Computed binding of antibody Fv variants to a DUF6894 domain-containing protein from Alphaproteobacteria

Target, DUF6894 domain-containing protein (the sequence may be one domain of it): MPRYYFDAYDQSDLTRDEEGIHCDLRSEIQERAIDALPDMARDALPNGPNHDFRIQVRDESDRVVFRATLTLTSEWFEGGPAR
Starting antibody Fv, heavy and light chains, each numbered sequentially from its first residue: VH: QVQLVQSGAEVKKPGSSVKVSCKASGGSFSNNDYGWVRQAPGQGLEWVGSVRPISGLKNYARKFQGRVTITADKSSNIAYMELTSLRFEDTAVYYCARGGEYYYGGVLYYIYDGLGVWGQGTTVTVSS VL: QSALTQPPSASGSPGQSVTISCTGTYNGNKYRFRVSWYQQHAGKVPKLMIFEVSKRPSGVPDRFSGSKSGNTASLTVSGLQAEDEADYYCSSAGRIDRILVFGGGTKLTVL

Predicted structure:
């Protein structure tokens, strides 16, 4: 059973996966990676107008096989409260 | 209000298998992770594994990999745990549990790793 | 898989505060340090007291509080009452692998 490693980025702050997870299906890799992103955002936001969260999945040869990114952007328009 | 009702007590011989059921009522079944936690007599809580019914995603504690199968039947709202190659040390109460829906600060949360809803437990006794 | 260490026992007199610690083994992985606390009276099913380190479910008295510092989470029971005598378990979960681990439990005695 192949093992995959799920590295988590909060902006440039990397939490490297040293343990890995046995995964047989692409759908499992996708689900685990994508499902983690909302919780990372809930834990870290708000924090500035722009913020990226990323899960990057590596195989046993250290090659990246999947990436999922969640991006916050925000902006003010005219009519909001003065700075 | 979510309720979890488990199947009745089991007495099994070493080397056999047991399958415990957990029927969920009151609330969404498919969108919640259903976990299994056991407690041997006089011992602490031990997590066995979980399943997410909507996708079939399964998670097993390393100790049980190869011996446990956790499944869910969305049509009946029942989660199952099957443990094979039973040993005397598998004697325990087996609980099903899931994350809860919590209001905090006026917002509704579903917290998969905060096990807020527990079944009544199923006693499995492994004896000769 | 991670391990969580709790003291095997704790005690206090009525009205006092008691703190129970829960120390993890995987340093630096903030996505594995989502701590919950459970209370279990003898012969009863566990009850969730604290989730996400410090949040109380509805119906849990505010004299139960949670916190963390480094790899150690703490449950504090203030205004100790006789009915607080129970076993207390911490747990942590991996956000990605969804593996839960329980601590060994702490028997709280009210003197």
């Amino acid at each position: 059973m192949p093992r995959y490693y799920f590295d988590a980025y909060d902006q440039s702050d990397l939490t490297r996966d040293e343990e890995g997870i046995h995964c047989d299906l692409r759908s499992e890799i996708q689900e685990r990676a994508i499902d983690a992103l909302p919780d990372m955002a809930r834990d870290a936001l708000p924090n500035g107008p722009n913020h990226d969260f990323r899960i990057q999945v590596r195989d046993e040869s250290d090659r990246v096989v999947f990436r999922a990114t969640l991006t916050l952007t925000s902006e003010w328009f005219e009519g909001g409260p003065a700075r | 209000q979510v309720q979890l009702v488990q199947s009745g007590a089991e007495v099994k011989k070493p080397g056999s298998s047991v399958k415990v059921s957990c029927k969920a009522s009151g609330g969404s079944f498919s969108n919640n992770d259903y976990g299994w936690v056991r407690q041997a007599p006089g011992q602490g809580l031990e997590w066995v594994g979980s399943v997410r019914p909507i996708s079939g995603l399964k998670n097993y504690a390393r100790k049980f990999q190869g011996r446990v199968t956790i499944t869910a039947d969305k049509s009946s709202n029942i989660a199952y745990m099957e443990l094979t190659s039973l040993r005397f040390e598998d004697t325990a109460v087996y609980y099903c549990a899931r994350g809860g829906e919590y209001y905090y600060g006026g917002v509704l949360y579903y917290i998969y790793d905060g096990l807020g809803v527990w079944g009544q437990g199923t006693t499995v006794t492994v004896s000769s | 898989q991670s391990a969580l260490t709790q003291p095997p026992s704790a005690s206090g007199s009525p009205g006092q505060s008691v703190t129970i610690s829960c120390t993890g083994t995987y340093n630096g992985n903030k996505y594995r340090f989502r701590v919950s606390w459970y209370q279990q009276h003898a012969g009863k099913v566990p009850k969730l007291m604290i989730f996400e380190v410090s949040k109380r479910p509805s119906g849990v008295p505010d004299r139960f509080s949670g916190s963390k510092s480094g790899n150690t989470a703490s449950l504090t029971v203030s205004g100790l009452q006789a009915e607080d005598e129970a076993d207390y378990y911490c747990s942590s979960a991996g956000r990605i692998d969804r593996i839960l681990v329980f601590g060994g439990g702490t028997k709280l005695t009210v003197l």

Both the structures and the binding outcomes described here were computed from models of the antibody and target together; none was measured.

Under light I96G, the interface with the target was predicted to become weaker than in the parent, meaning the best design so far and here the starting antibody. I96 lies in CDR-L3, where it packed against target F6 and R32 and made a backbone hydrogen bond to R32. The model gave no dependable placement for G96, so its contacts could not be read. Glycine has no side chain to fill a greasy contact, which probably contributed. The parent was kept.

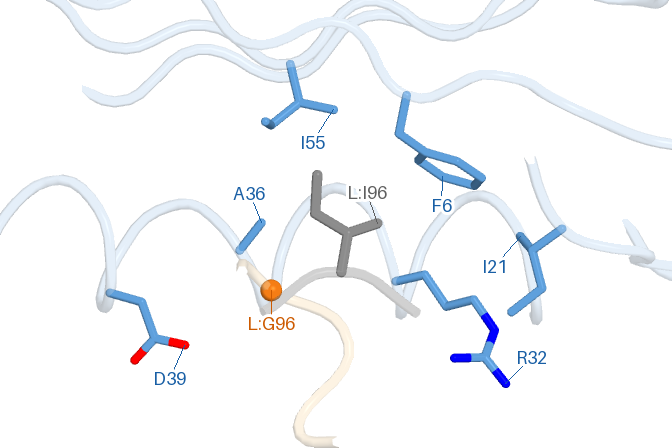
Light I96G, with the old side chain in gray, the new one in orange and target residues F6, I21, R32, A36, D39 and I55 in blue. Here and below, any dashes link polar atoms that lie close in one sampled model; the text follows the consensus of the predictions, so the two can differ.

The grip of the light R98K variant on the target was predicted to tighten, and this design became the parent. Position 98 is also in CDR-L3. R98 formed a salt bridge with target D35, and K98 formed the same one. Both side chains are positive, so charge alone does not account for the gain. Light Y31 lost its packing on target T15, which does not explain it either.

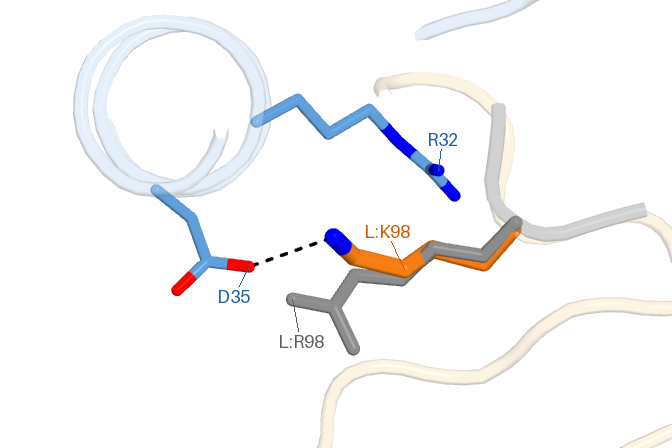
Light R98K, shown with target residues R32 and D35.

Heavy G56D on the target was a probable improvement, and it was carried forward with K98. Residue 56 sits in CDR-H2, and neither G56 nor D56 held a steady contact with the target. The one recorded shift was elsewhere: light K55 no longer lay close to target R42, a residue of like charge. Easing that repulsion may have helped, but the contacts leave most of the result unexplained.

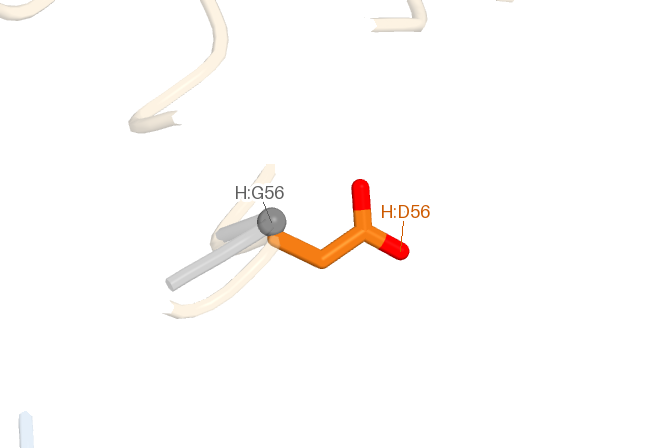
Heavy G56D, where no target residue is close enough to be drawn.

What heavy Y34F produced, where the target is concerned, was predicted to be essentially unaltered binding, and the parent stayed. This CDR-H1 residue had no steady target contact as tyrosine or as phenylalanine. The change removes only a hydroxyl group, so a small effect is unsurprising. Heavy R62, a framework residue, gained a salt bridge with target E19, without a visible benefit in the prediction.

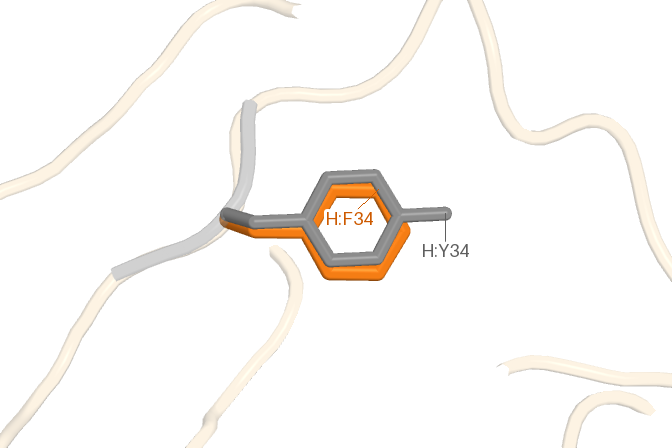
Heavy Y34F, where no target residue is close enough to be drawn.

Light R95Y had a predicted effect close to neutral for binding, so it was not adopted. In the parent, R95 of CDR-L3 packed on target A36, D39 and M40 and formed salt bridges with D39 and D43. Y95 kept the packing, extended it to D43 and made a hydrogen bond there. Broad aromatic contact and the new hydrogen bond plausibly made up for the lost charge pairing.

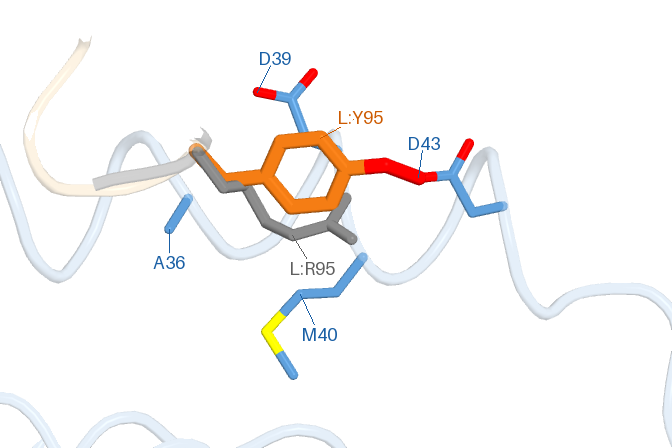
Light R95Y, shown with target residues A36, D39, M40 and D43.

Heavy R52E, compared with the parent, was predicted to reduce affinity for the target. R52, in CDR-H2, had bridged target E31 and D35, both acidic. E52 instead put a negative charge close to E31, so attraction probably gave way to repulsion. Nearby, heavy S55 lost its hydrogen bond to E31 and heavy L57 its packing there. Heavy R62 paired with target E19, but this did not rescue the design. The parent stood.

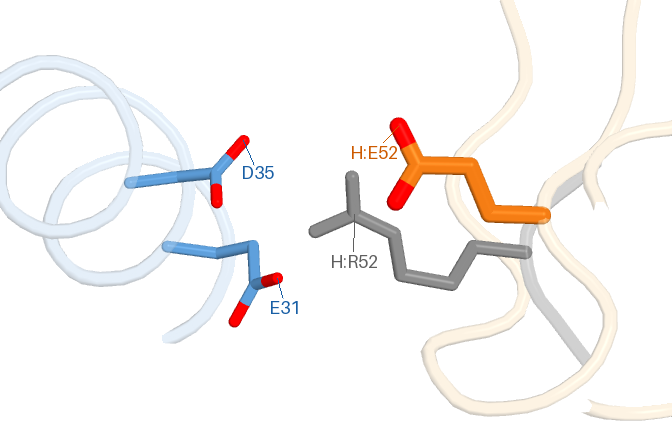
Heavy R52E, shown with target residues E31 and D35.

Under light G28R, the interface with the target was predicted to become neither clearly stronger nor weaker. Position 28 is in CDR-L1, and neither residue made a steady target contact. The added arginine is long and positive, but in the model it found no acidic partner, which fits the flat result. Heavy R62 again gained its salt bridge with target E19. The parent was unchanged.

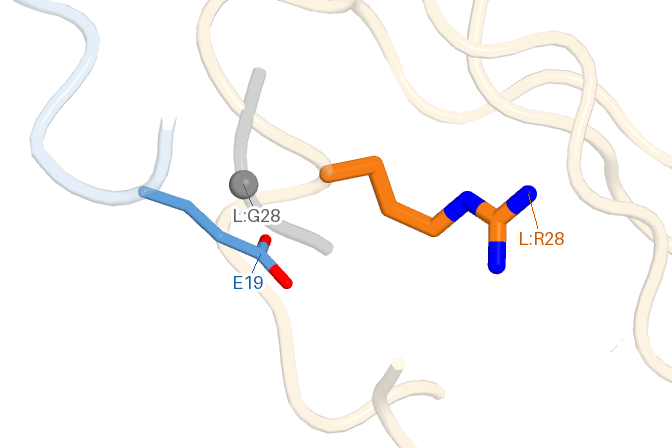
Light G28R, shown with target residue E19.

The grip of the variant combining heavy S55A, light R34G and light R95Y was predicted to loosen severely. In the parent, S55 (CDR-H2) hydrogen-bonded to target E31, while R34 (CDR-L1) and R95 (CDR-L3) both bridged D39 and D43. The model did not settle on a trustworthy arrangement for the new residues. R95Y alone had been about neutral, so suspicion falls on the loss of polar and charged groups at the other two positions, which this design cannot separate. It was dropped.

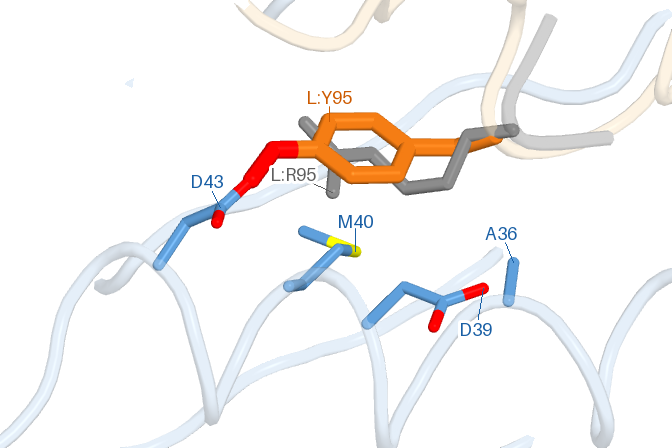
Light R95Y within the three-change design, shown with target residues A36, D39, M40 and D43.

Light Y31P on the target was a probable wash. Y31, in CDR-L1, packed on target A8 and T15; P31 kept only the T15 contact. The smaller proline covers less surface, yet the prediction hardly moved, suggesting that this edge contact contributes little. Heavy R62 also gained a salt bridge with target E19. The parent was retained.

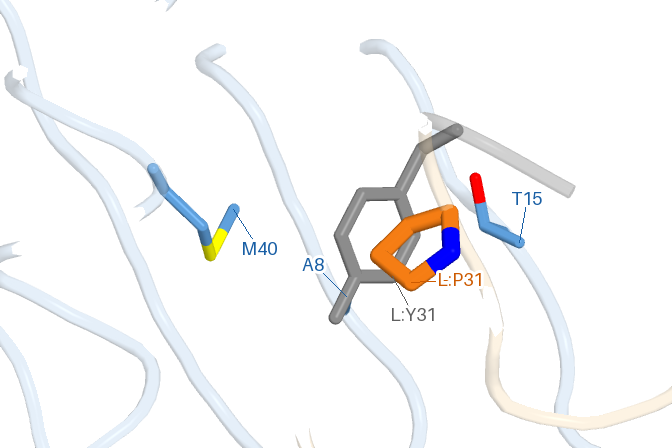
Light Y31P, shown with target residues A8, T15 and M40.

What light D97G produced, where the target is concerned, was predicted to be much weaker binding. D97, in CDR-L3, packed on target I21 and made a backbone hydrogen bond to R32. With G97 the model offered no reliable pose, so the fate of those contacts is unknown. Glycine removes the side chain and makes the loop more flexible, a likely part of the cause. The parent remained.

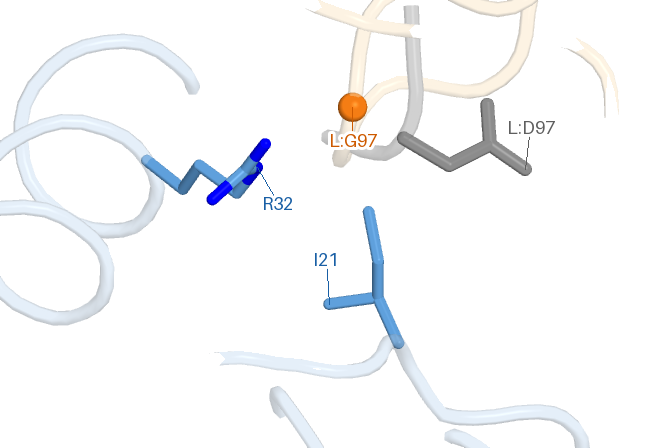
Light D97G, shown with target residues I21 and R32.

Light R32Y had a predicted effect that was about neutral for binding. R32 of the light chain, in CDR-L1, only grazed target D43, whereas Y32 packed on it. The fuller contact brought no clear gain, perhaps because exchanging a positive group for an uncharged one beside an acid offset it. The change was not carried forward.

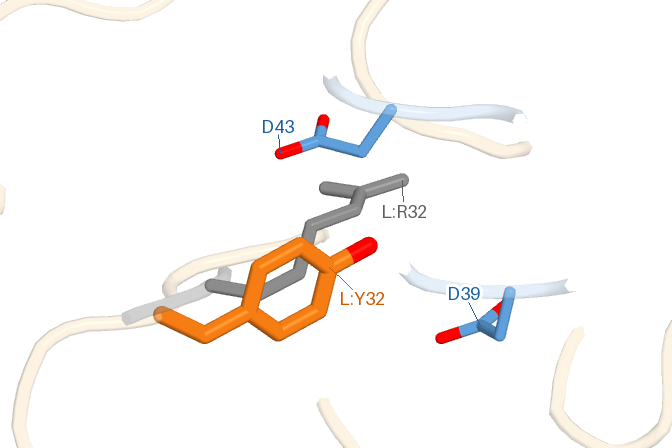
Light R32Y, shown with target residues D39 and D43.

Light K98R, compared with the parent, was predicted to reduce affinity for the target by a large margin. This restored the starting arginine in CDR-L3, now alongside heavy D56. Both K98 and R98 formed the salt bridge with target D35, so the listed contacts do not explain the drop. It does agree with the earlier exchange in the opposite direction. The parent kept its lysine.

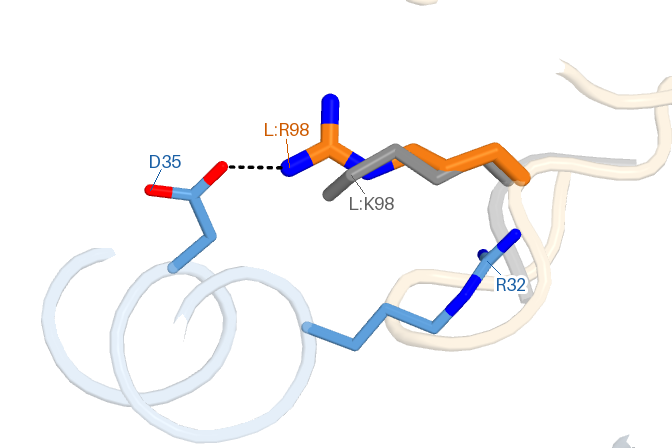
Light K98R, shown with target residues R32 and D35.

Under heavy R52Q, light E52Y and light I96V together, the interface with the target was predicted to become weaker. Heavy Q52 made only marginal contact with target E31 and D35, where R52 had bridged both. Light Y52 (CDR-L2) still packed on R42 but lost the salt bridge of E52. V96 kept the packing on F6 and the backbone hydrogen bond to R32, but not the packing on R32 and A36. Losing two charge pairings probably mattered, though the shares cannot be assigned. The parent was kept.

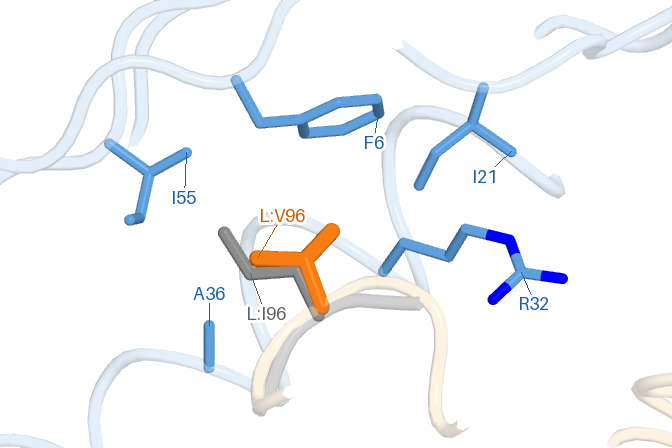
Light I96V within the three-change design, shown with target residues F6, I21, R32, A36 and I55.

The grip of the heavy L57R variant on the target was predicted to loosen greatly. L57, in CDR-H2, packed on target E28, E31 and R32. R57 gained salt bridges with E31 and D35, but it also came near R32, another positive residue, and heavy K58 lost its backbone hydrogen bond to R32. That repulsion may have outweighed the new pairings. The leucine stayed.

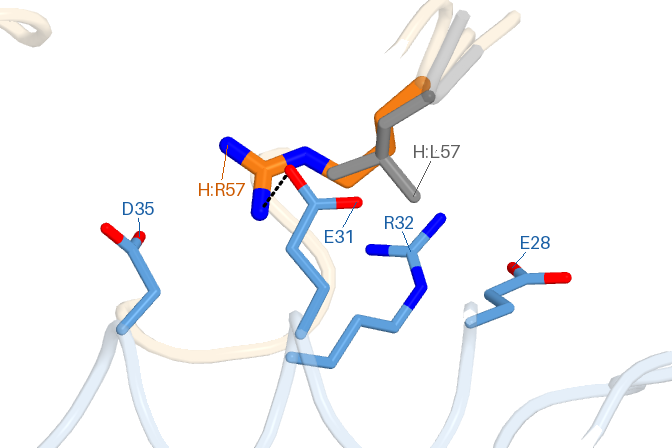
Heavy L57R, shown with target residues E28, E31, R32 and D35.

Heavy Y104E, heavy I111L and light R32S on the target were, together, a probable improvement, and all three were carried forward. Neither CDR-H3 position, 104 or 111, had a steady target contact before or after. Light S32 brushed target D39 and D43, where R32 had touched only D43. Elsewhere, heavy Y112 gained a hydrogen bond to D39, which may have helped. No single change can be credited.

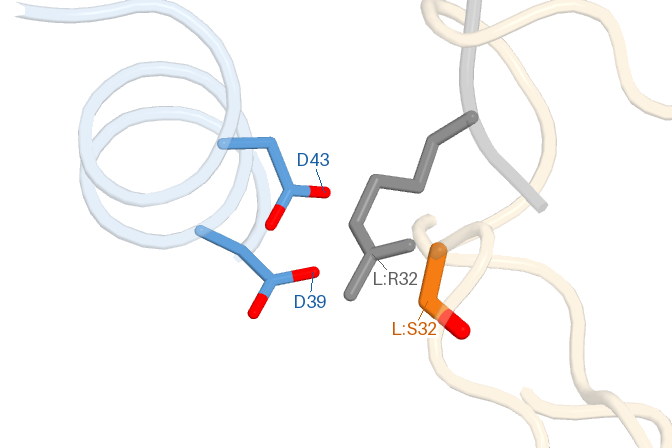
Light R32S within the three-change design, with the old binder laid onto the new pose and target residues D39 and D43 shown.

What light E52K produced, where the target is concerned, was predicted to be weaker binding. E52, in CDR-L2, bridged target R42; K52 made no steady contact. A positive side chain cannot pair with arginine as glutamate does, which probably explains much of the loss. Light K30 found a salt bridge with target D17, but the heavy Y112 hydrogen bond to D39 disappeared. The parent was left as it was.

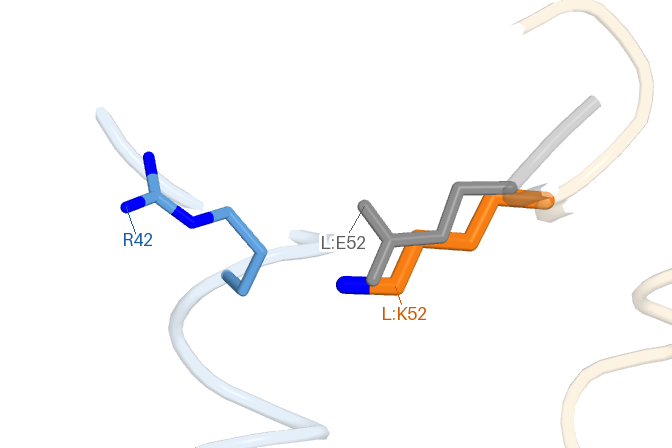
Light E52K, shown with target residue R42.

Light R95L had a predicted effect about neutral for binding. R95 had packed on target A36, D39 and M40, bridged D39 and D43, and hydrogen-bonded to the backbone of D39. L95 kept only the packing. Light Y31 gained contacts with D10 and M40, while heavy Y109 lost its packing on R42. Retained nonpolar contact may have offset the lost charge pairing. The change was not adopted.

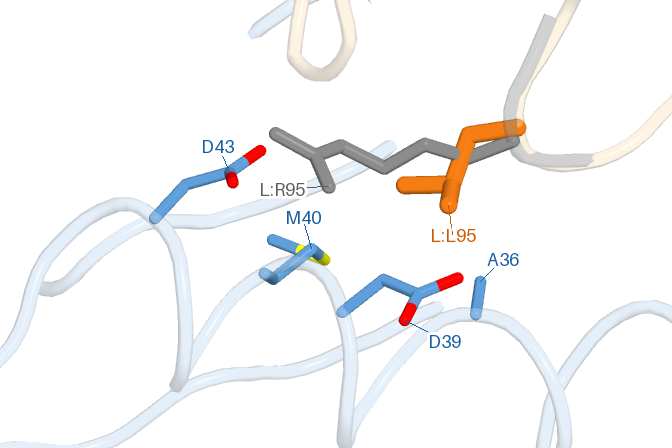
Light R95L, shown with target residues A36, D39, M40 and D43.

Heavy R52K, heavy Y109W and light N27L, compared with the parent, were together predicted to reduce affinity for the target. K52 kept the salt bridge with target E31 but lost the one with D35. W109, in CDR-H3, packed on P38 as well as R42, while L27, in CDR-L1, lost a faint touch on T15. The missing D35 pairing is a plausible contributor, but the three effects cannot be separated. The parent stood.

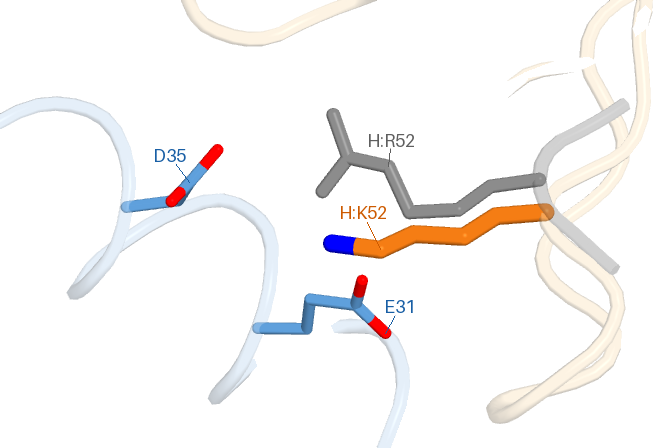
Heavy R52K within the three-change design, shown with target residues E31 and D35.

The best design overall therefore carried light R98K and R32S with heavy G56D, Y104E and I111L. It was predicted to bind far better than the starting antibody, although its modeled interface is only moderately certain.

Final antibody Fv, heavy and light chains: VH: QVQLVQSGAEVKKPGSSVKVSCKASGGSFSNNDYGWVRQAPGQGLEWVGSVRPISDLKNYARKFQGRVTITADKSSNIAYMELTSLRFEDTAVYYCARGGEYYEGGVLYYLYDGLGVWGQGTTVTVSS VL: QSALTQPPSASGSPGQSVTISCTGTYNGNKYSFRVSWYQQHAGKVPKLMIFEVSKRPSGVPDRFSGSKSGNTASLTVSGLQAEDEADYYCSSAGRIDKILVFGGGTKLTVL

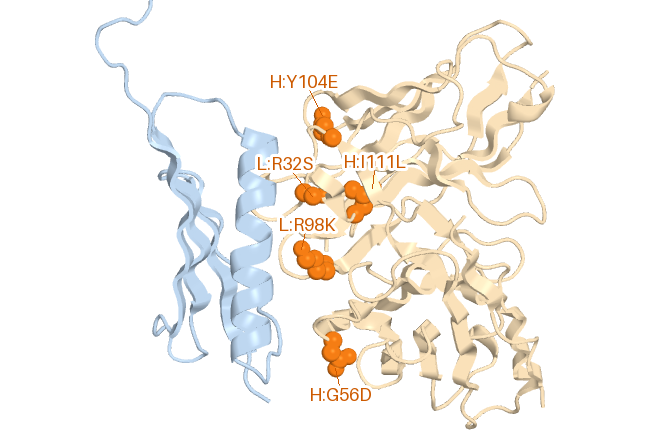
The whole final complex, with the target in pale blue, the binder in pale orange and the side chains that differ from the start as orange spheres.

The predictions favor a binder that matches the mixed charges of this target site. Facing the acidic helix residues E31 and D35, heavy position 52 wants arginine: glutamate was unfavorable alone, and glutamine and lysine appeared only in weaker combinations. Light 98 favors lysine over arginine, for reasons the contacts do not show. Near target R42, light 52 wants an acid; lysine there was unfavorable, and tyrosine came only within a weaker combination. Heavy 57 favors leucine, since arginine fared badly despite new salt bridges. In CDR-L3, light 96 wants a bulky nonpolar residue, with isoleucine the safest choice because valine was tested only in company, and light 97 wants its aspartate; glycine should be avoided at both. Light 95 is tolerant, accepting arginine, tyrosine or leucine. Light 28 and 31 and heavy 34 also changed at little predicted cost. Heavy S55 and light R34 are best left alone, although their removal was tested only jointly. Aspartate at heavy 56 was favorable without touching the target, a reminder that visible contacts do not account for every predicted gain.